# Shaping a minibinder against a WYL domain protein

The target was a WYL domain-containing protein from the Patescibacteria group. Its binding site spread across several strands, their neighbouring loops and a short helix, mixing aromatic, aliphatic and charged side chains.

Target sequence: MNPVLIETIRKAVEARRPISFEYEKEGKVCGERIGNPHVVFAGKTRDGIPRVWIHVVQTGGVSDTLDDFPEWRMFIGEFIRNVVVLEDERQFEVFDGYNPDSHIYTGTEILAKI

Starting binder, 91 residues: QKKKKFKKLRKELLEAIKEFEKLSGIKFDDMFYLQLPKKEKEIEKIQIIKDLFEEGIEELIELKKQGASEEELQEFINDVLSEIAFKVFAQ

Co-folded model of the target and the binder:
């Protein structure tokens, strides 16, 4: 896990800046993804392995499913590559229905959230 | 046939979530429900999350029978939800 990469995303969440990134995980399509990061959170799976998740509203790029963006997508931090904060883009608006206190994040450590 | 199986599993999932809410005291928010698999091609994910909730229900019942503390119950609940995030919600 790359702490510099996670810190970059944390700052993008706090500044509400879109990011470009790649997701390198077995069985997943390669290529650029673009989205609006809302939450970075940490916890452990049942095997005791610490994980970081990034909850993003994907707005563009590649997907293993039909391209019906914008759509919530959750990514495991370990597999994220090549993060670029899109500083020239406008601040994104918080996605409708976002709940920073959602039970999605129950029992986790919030590293950044909108 | 596949469409019929998907609709049946999704209905069973929603029923399992309702039972889990009753046992755990959690009332899941609208954003949580929005993350649930809802496309026919996600039928494997529906099965996984349904199994996680059903296993969670059984274990909650057993833990309560054994007199588990509120902290022990909450820790187990947290484990179930983290597993859902890892296996189901995550790409």
């Amino acid at each position: 896990m790359n702490p510099v990469l996670i810190e970059t995303i944390r700052k993008a969440v706090e500044a509400r800046r879109p990011i470009s990134f790649e997701y390198e995980k077995e069985g997943k399509v390669c290529g650029e993804r673009i989205g609006n990061p809302h939450v970075v959170f940490a916890g452990k799976t049942r095997d005791g392995i610490p994980r970081v998740w990034i909850h993003v509203v994907q707005t563009g790029g590649v997907s293993d499913t039909l391209d019906d963006f914008p759509e919530w997508r959750m990514f495991i931090g370990e597999f994220i590559r090549n993060v670029v904060v899109l500083e020239d883009e406008r601040q994104f608006e918080v996605f409708d229905g976002y709940n920073p206190d959602s039970h999605i994040y129950t029992g986790t450590e919030i590293l950044a959230k909108i | 046939q596949k469409k019929k199986k998907f609709k049946k599993l999704r209905k069973e999932l929603l029923e399992a979530i309702k039972e889990f809410e009753k046992l755990s005291g959690i009332k899941f928010d609208d954003m949580f429900y929005l993350q649930l698999p809802k496309k026919e091609k996600e039928i494997e994910k529906i099965q996984i999350i349904k199994d996680l909730f059903e296993e969670g229900i059984e274990e909650l019942i057993e833990l309560k029978k054994q007199g588990a503390s509120e902290e022990e119950l909450q820790e187990f609940i947290n484990d179930v939800l983290s597993e859902i995030a890892f296996k189901v919600f995550a790409q």

All structures and effects on binding described here came from computation, not experiment. Each round made two substitutions in the template, the best design up to that point, and was compared with it. Substitutions were always in the binder.

## 1. Asn78 to Ser and Val80 to Tyr

This pair was predicted to be very harmful. In the binder's fourth helix, Asn78 had rested against target Gly107, whereas the shorter serine only grazed Thr106 and Gly107. Neither residue at position 80 held a steady contact. Binder Asp29 also lost its hydrogen bond to the backbone of target His103. The starting design remained the template.

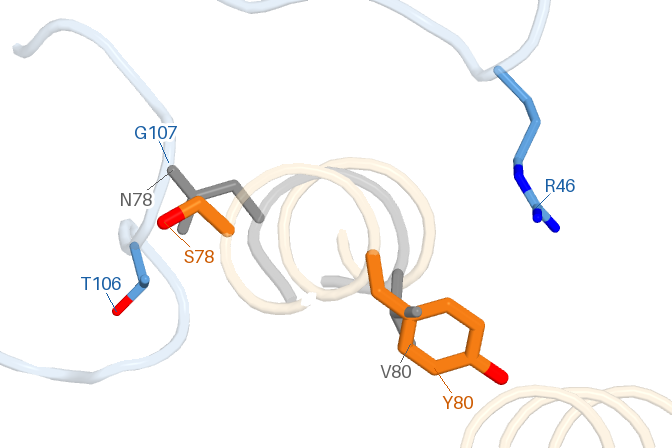
Asn78 to Ser and Val80 to Tyr near Arg46, Thr106 and Gly107, with old side chains gray, new ones orange and target residues blue. In every panel, a dashed line is a polar contact in that particular model; the description keeps to bonds found in a majority of the models.

## 2. Met31 to Phe and Ala90 to Val

The variant was predicted to bind more weakly and was dropped. Met31, in the second helix, had nestled among target Trp72, Tyr98, Asn99, Ser102 and Ile104. Phenylalanine added His55, Gly97 and Tyr105, while Val90 added target Met74. However, binder Phe86 lost touch with Arg51 and Ile76, so the extra bulk may have disturbed the fit elsewhere.

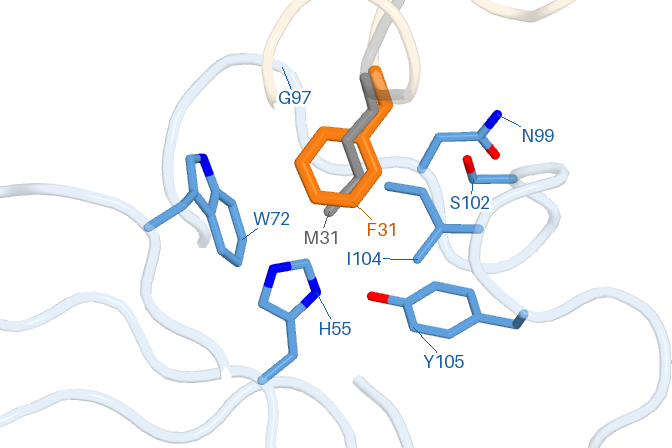
Met31 to Phe among target His55, Trp72, Asn99, Ser102 and Ile104.

## 3. Phe28 to Leu and Ala90 to Met

Much weaker binding was predicted, and the template stood. Leu28 preserved a loop contact with target His103. Near the binder's C-terminus, Met90 exchanged alanine's contact with target Ile76 for Phe41, Trp53 and Met74, and binder Gln35 lost its hydrogen bond to His55. The long methionine may have shifted how the binder sat.

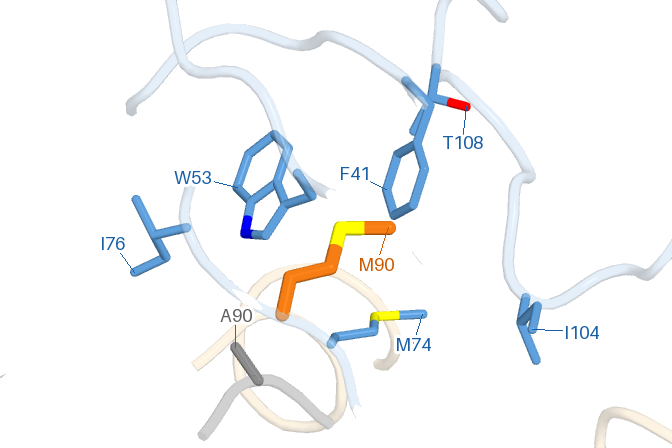
Ala90 to Met beside target Phe41, Trp53, Met74 and Ile76.

## 4. Glu83 to Asp and Phe86 to Asp

These substitutions were predicted to be helpful, and the variant became the template. Both lay in the fourth helix. Glu83 had hydrogen-bonded to the backbone of target Arg46; Asp83 formed a salt bridge with its side chain. Phe86 had leaned on target Thr45, Arg51 and Ile76; Asp86 made a salt bridge with Arg51 and a hydrogen bond to Trp53. Short carboxylates seemed to suit this positive patch, although neither was tested alone.

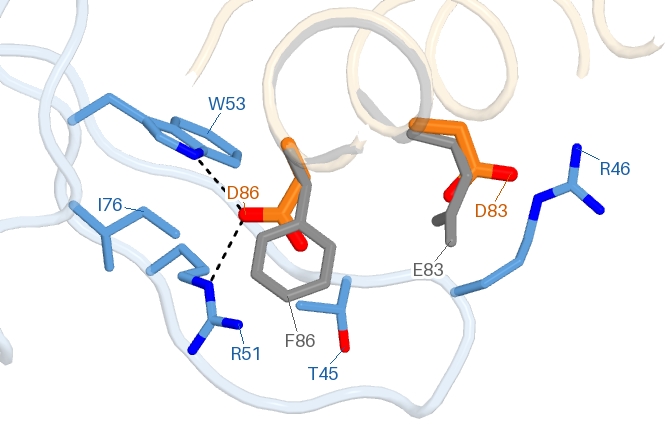
Phe86 to Asp and Glu83 to Asp facing target Arg46, Arg51 and Trp53.

## 5. Leu34 to Ile and Val80 to Ile

The pair was predicted to be harmless but offered no gain, so it was not kept. Ile34, in the second helix, only brushed target Trp72, against which leucine had packed. Position 80 skimmed target Arg46 before and after. A new salt bridge between binder Glu55 and Arg46 brought no net benefit.

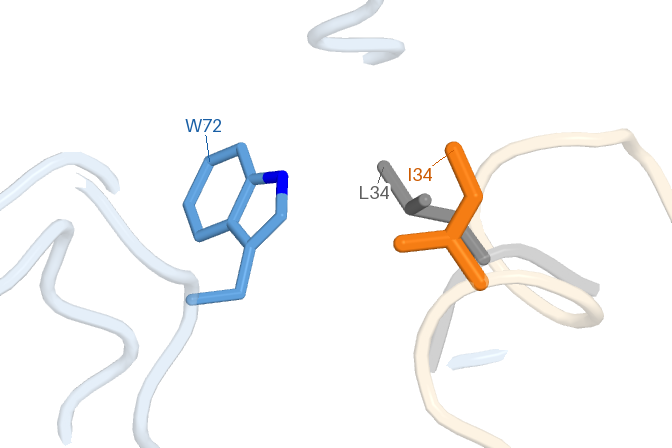
Leu34 to Ile next to target Trp72.

## 6. Asp29 to His and Val80 to Pro

This variant was predicted to bind far more weakly, with no reliable bound arrangement, and was discarded. From its loop, Asp29 had hydrogen-bonded to target Asn99, Ser102 and the His103 backbone, a network that histidine would struggle to reproduce. Proline, lacking a backbone NH, could also have disrupted the fourth helix. Either might have been responsible.

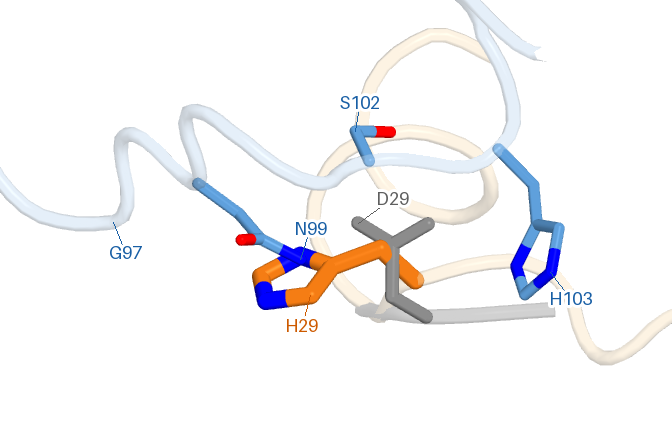
Asp29 to His, laid onto the template's pose, near target Asn99, Ser102 and His103.

## 7. Phe28 to Leu and Asp83 to Asn

Predicted binding was essentially unchanged, as was the template. Leu28 still met target His103, and Asn83 stayed against Arg46 without the salt bridge. That charge pair therefore looked dispensable, though new contacts with His103 may have compensated. By inference, Met90 became the likelier problem in round 3, and Asp86 the likelier benefit in round 4.

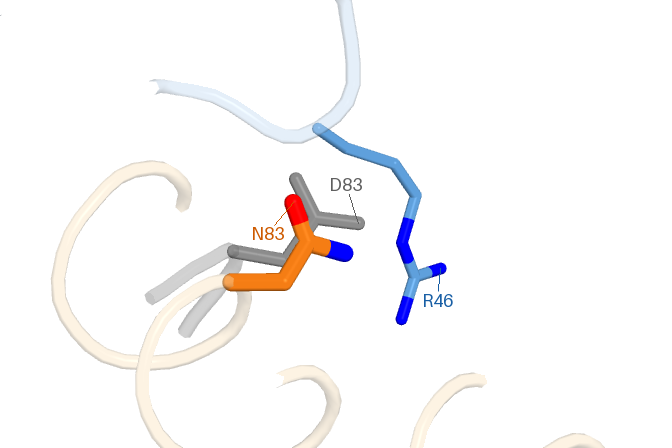
Asp83 to Asn beside target Arg46.

## 8. Leu34 to Phe and Asp86 to Gln

The combination was predicted to be severely harmful and was rejected. Neutral Gln86 touched only target Thr45, giving up both the salt bridge to Arg51 and the hydrogen bond to Trp53. Phe34 lost leucine's contact with Trp72, and binder Gln35 came away from His55. With two regions disturbed, the cost could not be pinned on one.

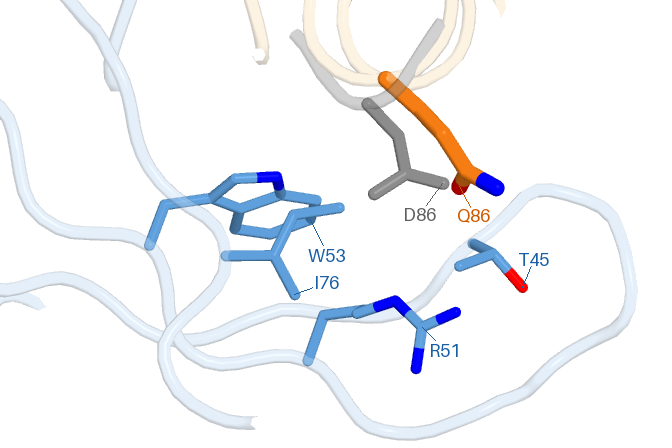
Asp86 to Gln with target Thr45, Arg51, Trp53 and Ile76.

## 9. Gln35 to Glu and Ala90 to Ser

These changes were predicted to be neutral and were not carried forward. Glu35, in the second helix, kept the hydrogen bond to target His55 and the contact with Ile104, while losing Trp72. Ser90 lay against target Ile76 as alanine had. Closely matching the old side chains in size probably explained the tolerance.

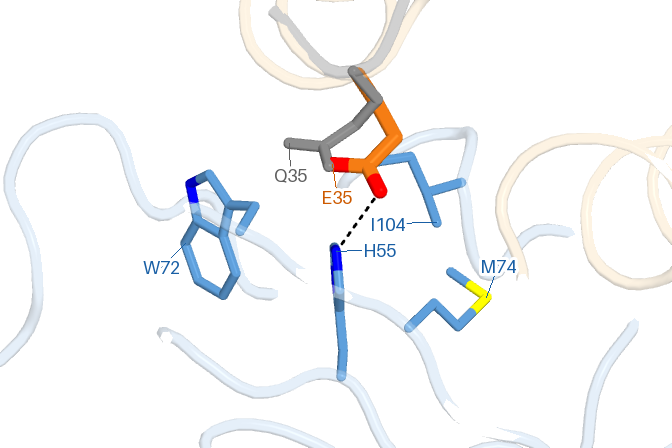
Gln35 to Glu near target His55, Trp72 and Ile104.

## 10. Leu34 to Glu and Gln91 to Glu

No appreciable change in binding was predicted, leaving the template in place. Glu34 had no lasting target contact, suggesting that leucine's packing on Trp72 mattered little. At the C-terminus, Glu91 retained the backbone's hydrogen bonds to target Tyr23, Lys25 and Met74. It gained salt bridges with target Lys28 and Arg73 but approached Asp64, whose repulsion may have offset them.

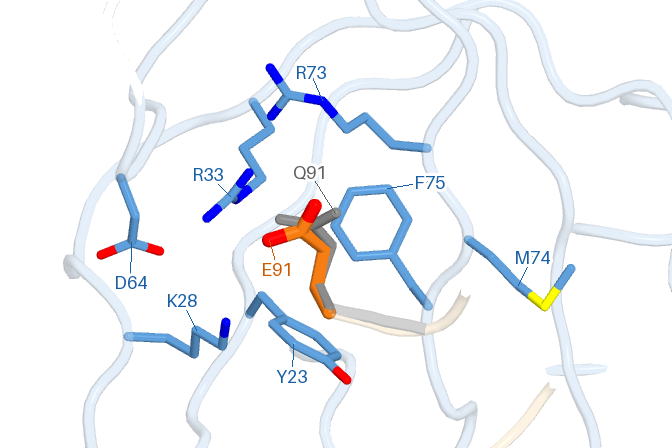
Gln91 to Glu among target Tyr23, Lys28, Asp64, Arg73 and Met74.

## 11. Phe32 to Arg and Lys39 to Thr

Predicted binding weakened drastically, and no dependable complex emerged. Phe32, in the second helix, had covered target Ile104, a nonpolar surface poorly suited to arginine's charge. Lys39, in a loop, had formed salt bridges with target Asp67 and Glu71, which threonine could not make. Either loss could have mattered, and both original residues stayed.

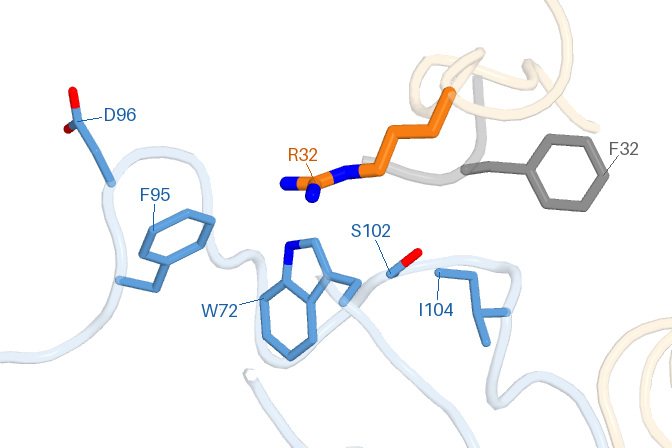
Phe32 to Arg, superimposed on the template's pose, near target Trp72, Ser102 and Ile104.

## 12. Gln74 to Tyr and Leu81 to Thr

This fourth-helix pair was predicted to be harmful and was set aside. Binder Gln74 had scarcely reached target Thr106, and tyrosine found no stable partner. Leu81 had packed against Thr106, while the smaller, more polar threonine merely grazed it and His103. Lost nonpolar packing was a plausible cause.

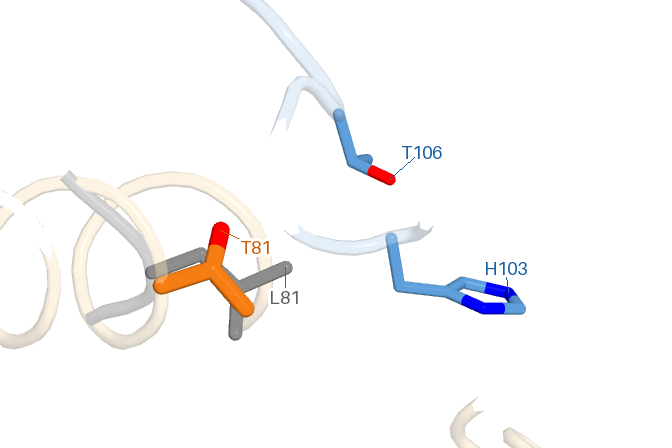
Leu81 to Thr beside target His103 and Thr106.

## 13. Asp79 to Tyr and Ser82 to Val

The variant was predicted to bind more tightly and became the new template. In the fourth helix, Tyr79 kept aspartate's contact with target Arg46 and added a hydrogen bond. Ser82 had only skimmed target Lys44, Trp53 and Thr108, whereas valine settled against Trp53 and Gly107. A small hydrophobic group plausibly filled a gap beside the indole ring, though the two substitutions shared the credit. The gain came despite binder Lys87 now lying near the like-charged Arg46.

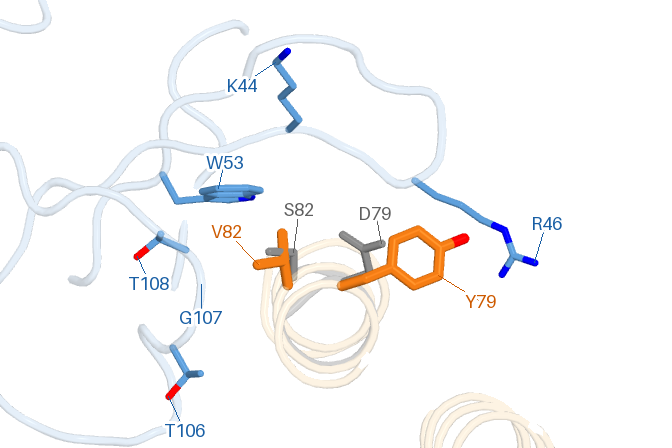
Ser82 to Val and Asp79 to Tyr with target Arg46, Trp53 and Gly107.

## 14. Lys27 to Pro and Gln91 to Glu

A large loss of binding was predicted, so neither change was kept. Glu91 repeated its contacts from round 10, which cast suspicion on the proline. Lys27 had made little contact with target His103, but proline may have reshaped its loop. The binder shifted, Phe28 left His103, and Asp29 lost its hydrogen bonds to target Asn99 and Ser102.

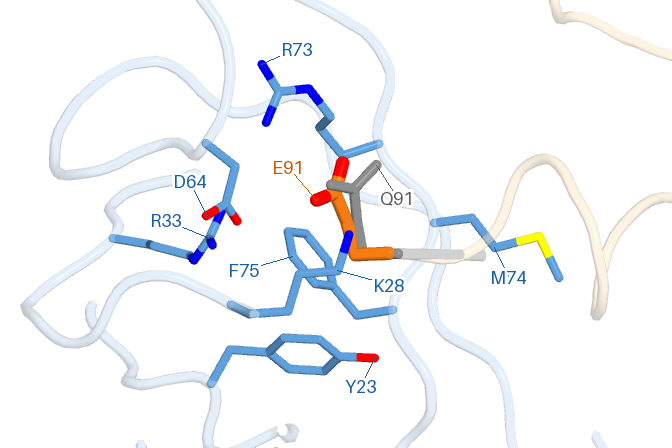
Gln91 to Glu near target Lys28, Asp64, Arg73 and Phe75.

## 15. Gln35 to Glu and Gln91 to Glu

Together these were predicted to be harmless, without improving on the template, which stayed. Glu35 again hydrogen-bonded to target His55. Glu91 held its backbone bonds and paired with target Lys28, still close to Asp64. Its tolerance here strengthened the case against Pro27 in the previous round.

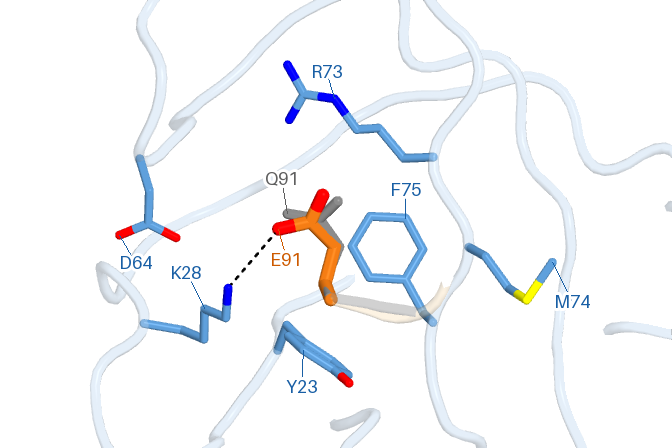
Gln91 to Glu with target Tyr23, Lys28, Asp64 and Met74.

## 16. Asp83 to Asn and Asp86 to Lys

The resulting binder was predicted to bind much more weakly and was abandoned. Lys86 touched only target Thr45, losing aspartate's bonds to Arg51 and Trp53. Asn83 drifted from Arg46, and binder Tyr79 lost its hydrogen bond there. Since Asn83 had been tolerated in round 7, placing a positive charge in this arginine-rich patch was the likelier cause.

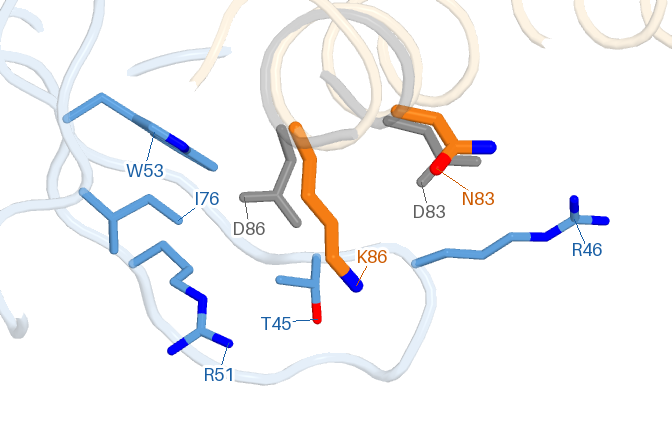
Asp86 to Lys and Asp83 to Asn facing target Thr45, Arg46, Arg51 and Trp53.

## 17. Met31 to Ser and Gln35 to Tyr

Weaker binding was predicted, and the template held. Ser31 hydrogen-bonded to target Ser102 but surrendered methionine's broad packing, including Trp72, Tyr98 and Ile104. Tyr35 exchanged the hydrogen bond to His55 for one to the Gly97 backbone and packed more widely. These gains apparently could not repay the losses.

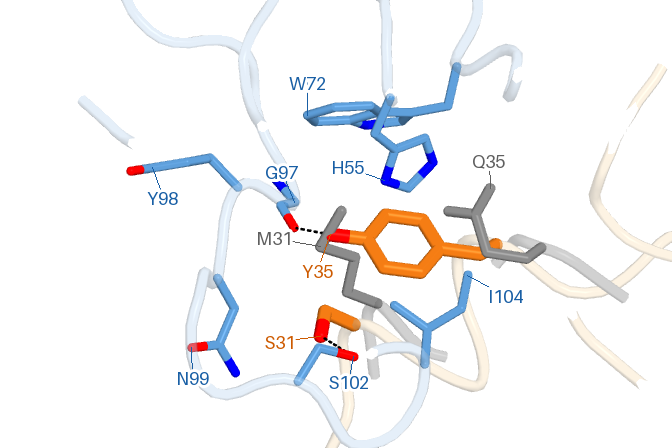
Gln35 to Tyr and Met31 to Ser among target His55, Trp72, Gly97, Ser102 and Ile104.

## 18. Asp86 to Glu and Phe89 to Leu

The pair was predicted to be strongly harmful and was not adopted. Glu86 kept the bonds to target Arg51 and Trp53, and Leu89, late in the fourth helix, still met Met74 and Ile104. These local contacts did not explain the result. Farther away, binder Asp29, Met31 and Gln35 each lost an interaction, hinting that the altered side-chain sizes changed the overall fit.

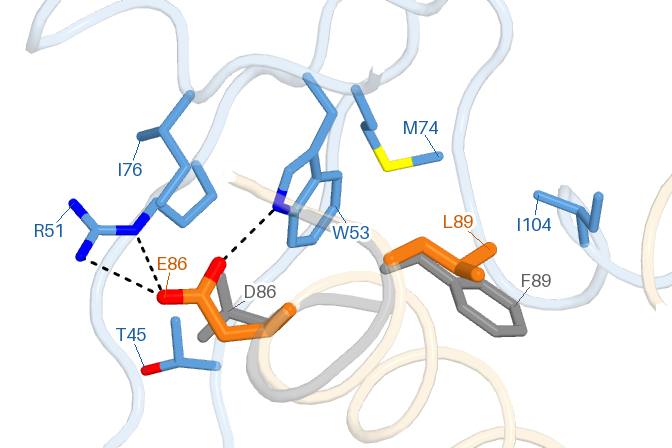
Asp86 to Glu and Phe89 to Leu with target Arg51, Trp53, Met74 and Ile104.

## 19. Asn78 to Gln and Lys87 to Arg

Binding was predicted to stay about the same, so the template was retained. Gln78 preserved the contact with target Gly107. Arg87 packed against target Arg46 but kept the like-charge pairing, and binder Tyr79 lost its hydrogen bond to that residue.

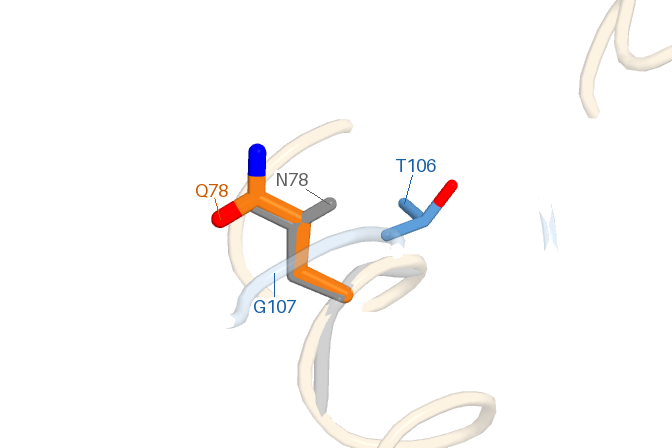
Asn78 to Gln beside target Thr106 and Gly107.

## What the predictions favored

The best design came from round 13 and carried Asp79 to Tyr, Ser82 to Val, Glu83 to Asp and Phe86 to Asp. It was predicted to bind more tightly than the start, with a confidently modelled interface.

Final binder: QKKKKFKKLRKELLEAIKEFEKLSGIKFDDMFYLQLPKKEKEIEKIQIIKDLFEEGIEELIELKKQGASEEELQEFINYVLVDIADKVFAQ

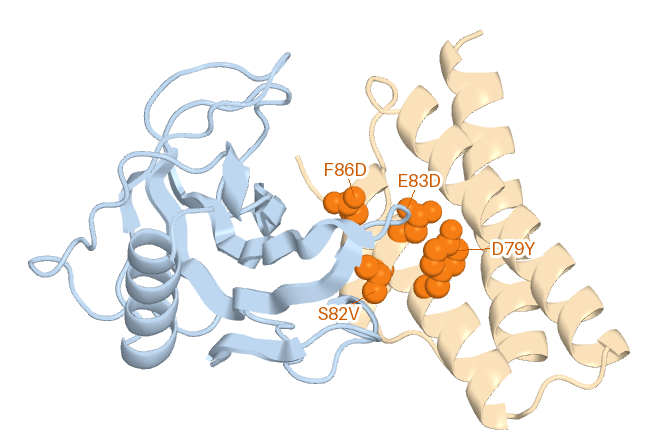
The whole final complex, with the target pale blue, the binder pale orange and side chains differing from the start as orange spheres.

Because substitutions came in pairs, preferences at single positions remained inferences. Along the fourth helix, the predictions favored a short acid at 86 for target Arg51 and Trp53, a small hydrophobic residue at 82 against Trp53, and tyrosine at 79 beside Arg46. Position 83 accepted aspartate or asparagine. Leu81 on target Thr106 and Phe89 on Met74 and Ile104 were best left alone.

Around target Trp72 and the stretch from Asn99 to Ile104, the predictions favored binder Asp29 for hydrogen bonding, flexible Met31 and aromatic Phe32 for packing, and glutamine or glutamate at 35 for His55. Binder Lys39 complemented the target's acidic Asp67. The C-terminus suited a small residue at 90, and position 91 held on through its backbone with either glutamine or glutamate.

The changes to avoid were those accompanying predicted losses: proline at 27 or 80, bulk at 90, phenylalanine or serine at 31, and glutamine, lysine or possibly even glutamate at 86.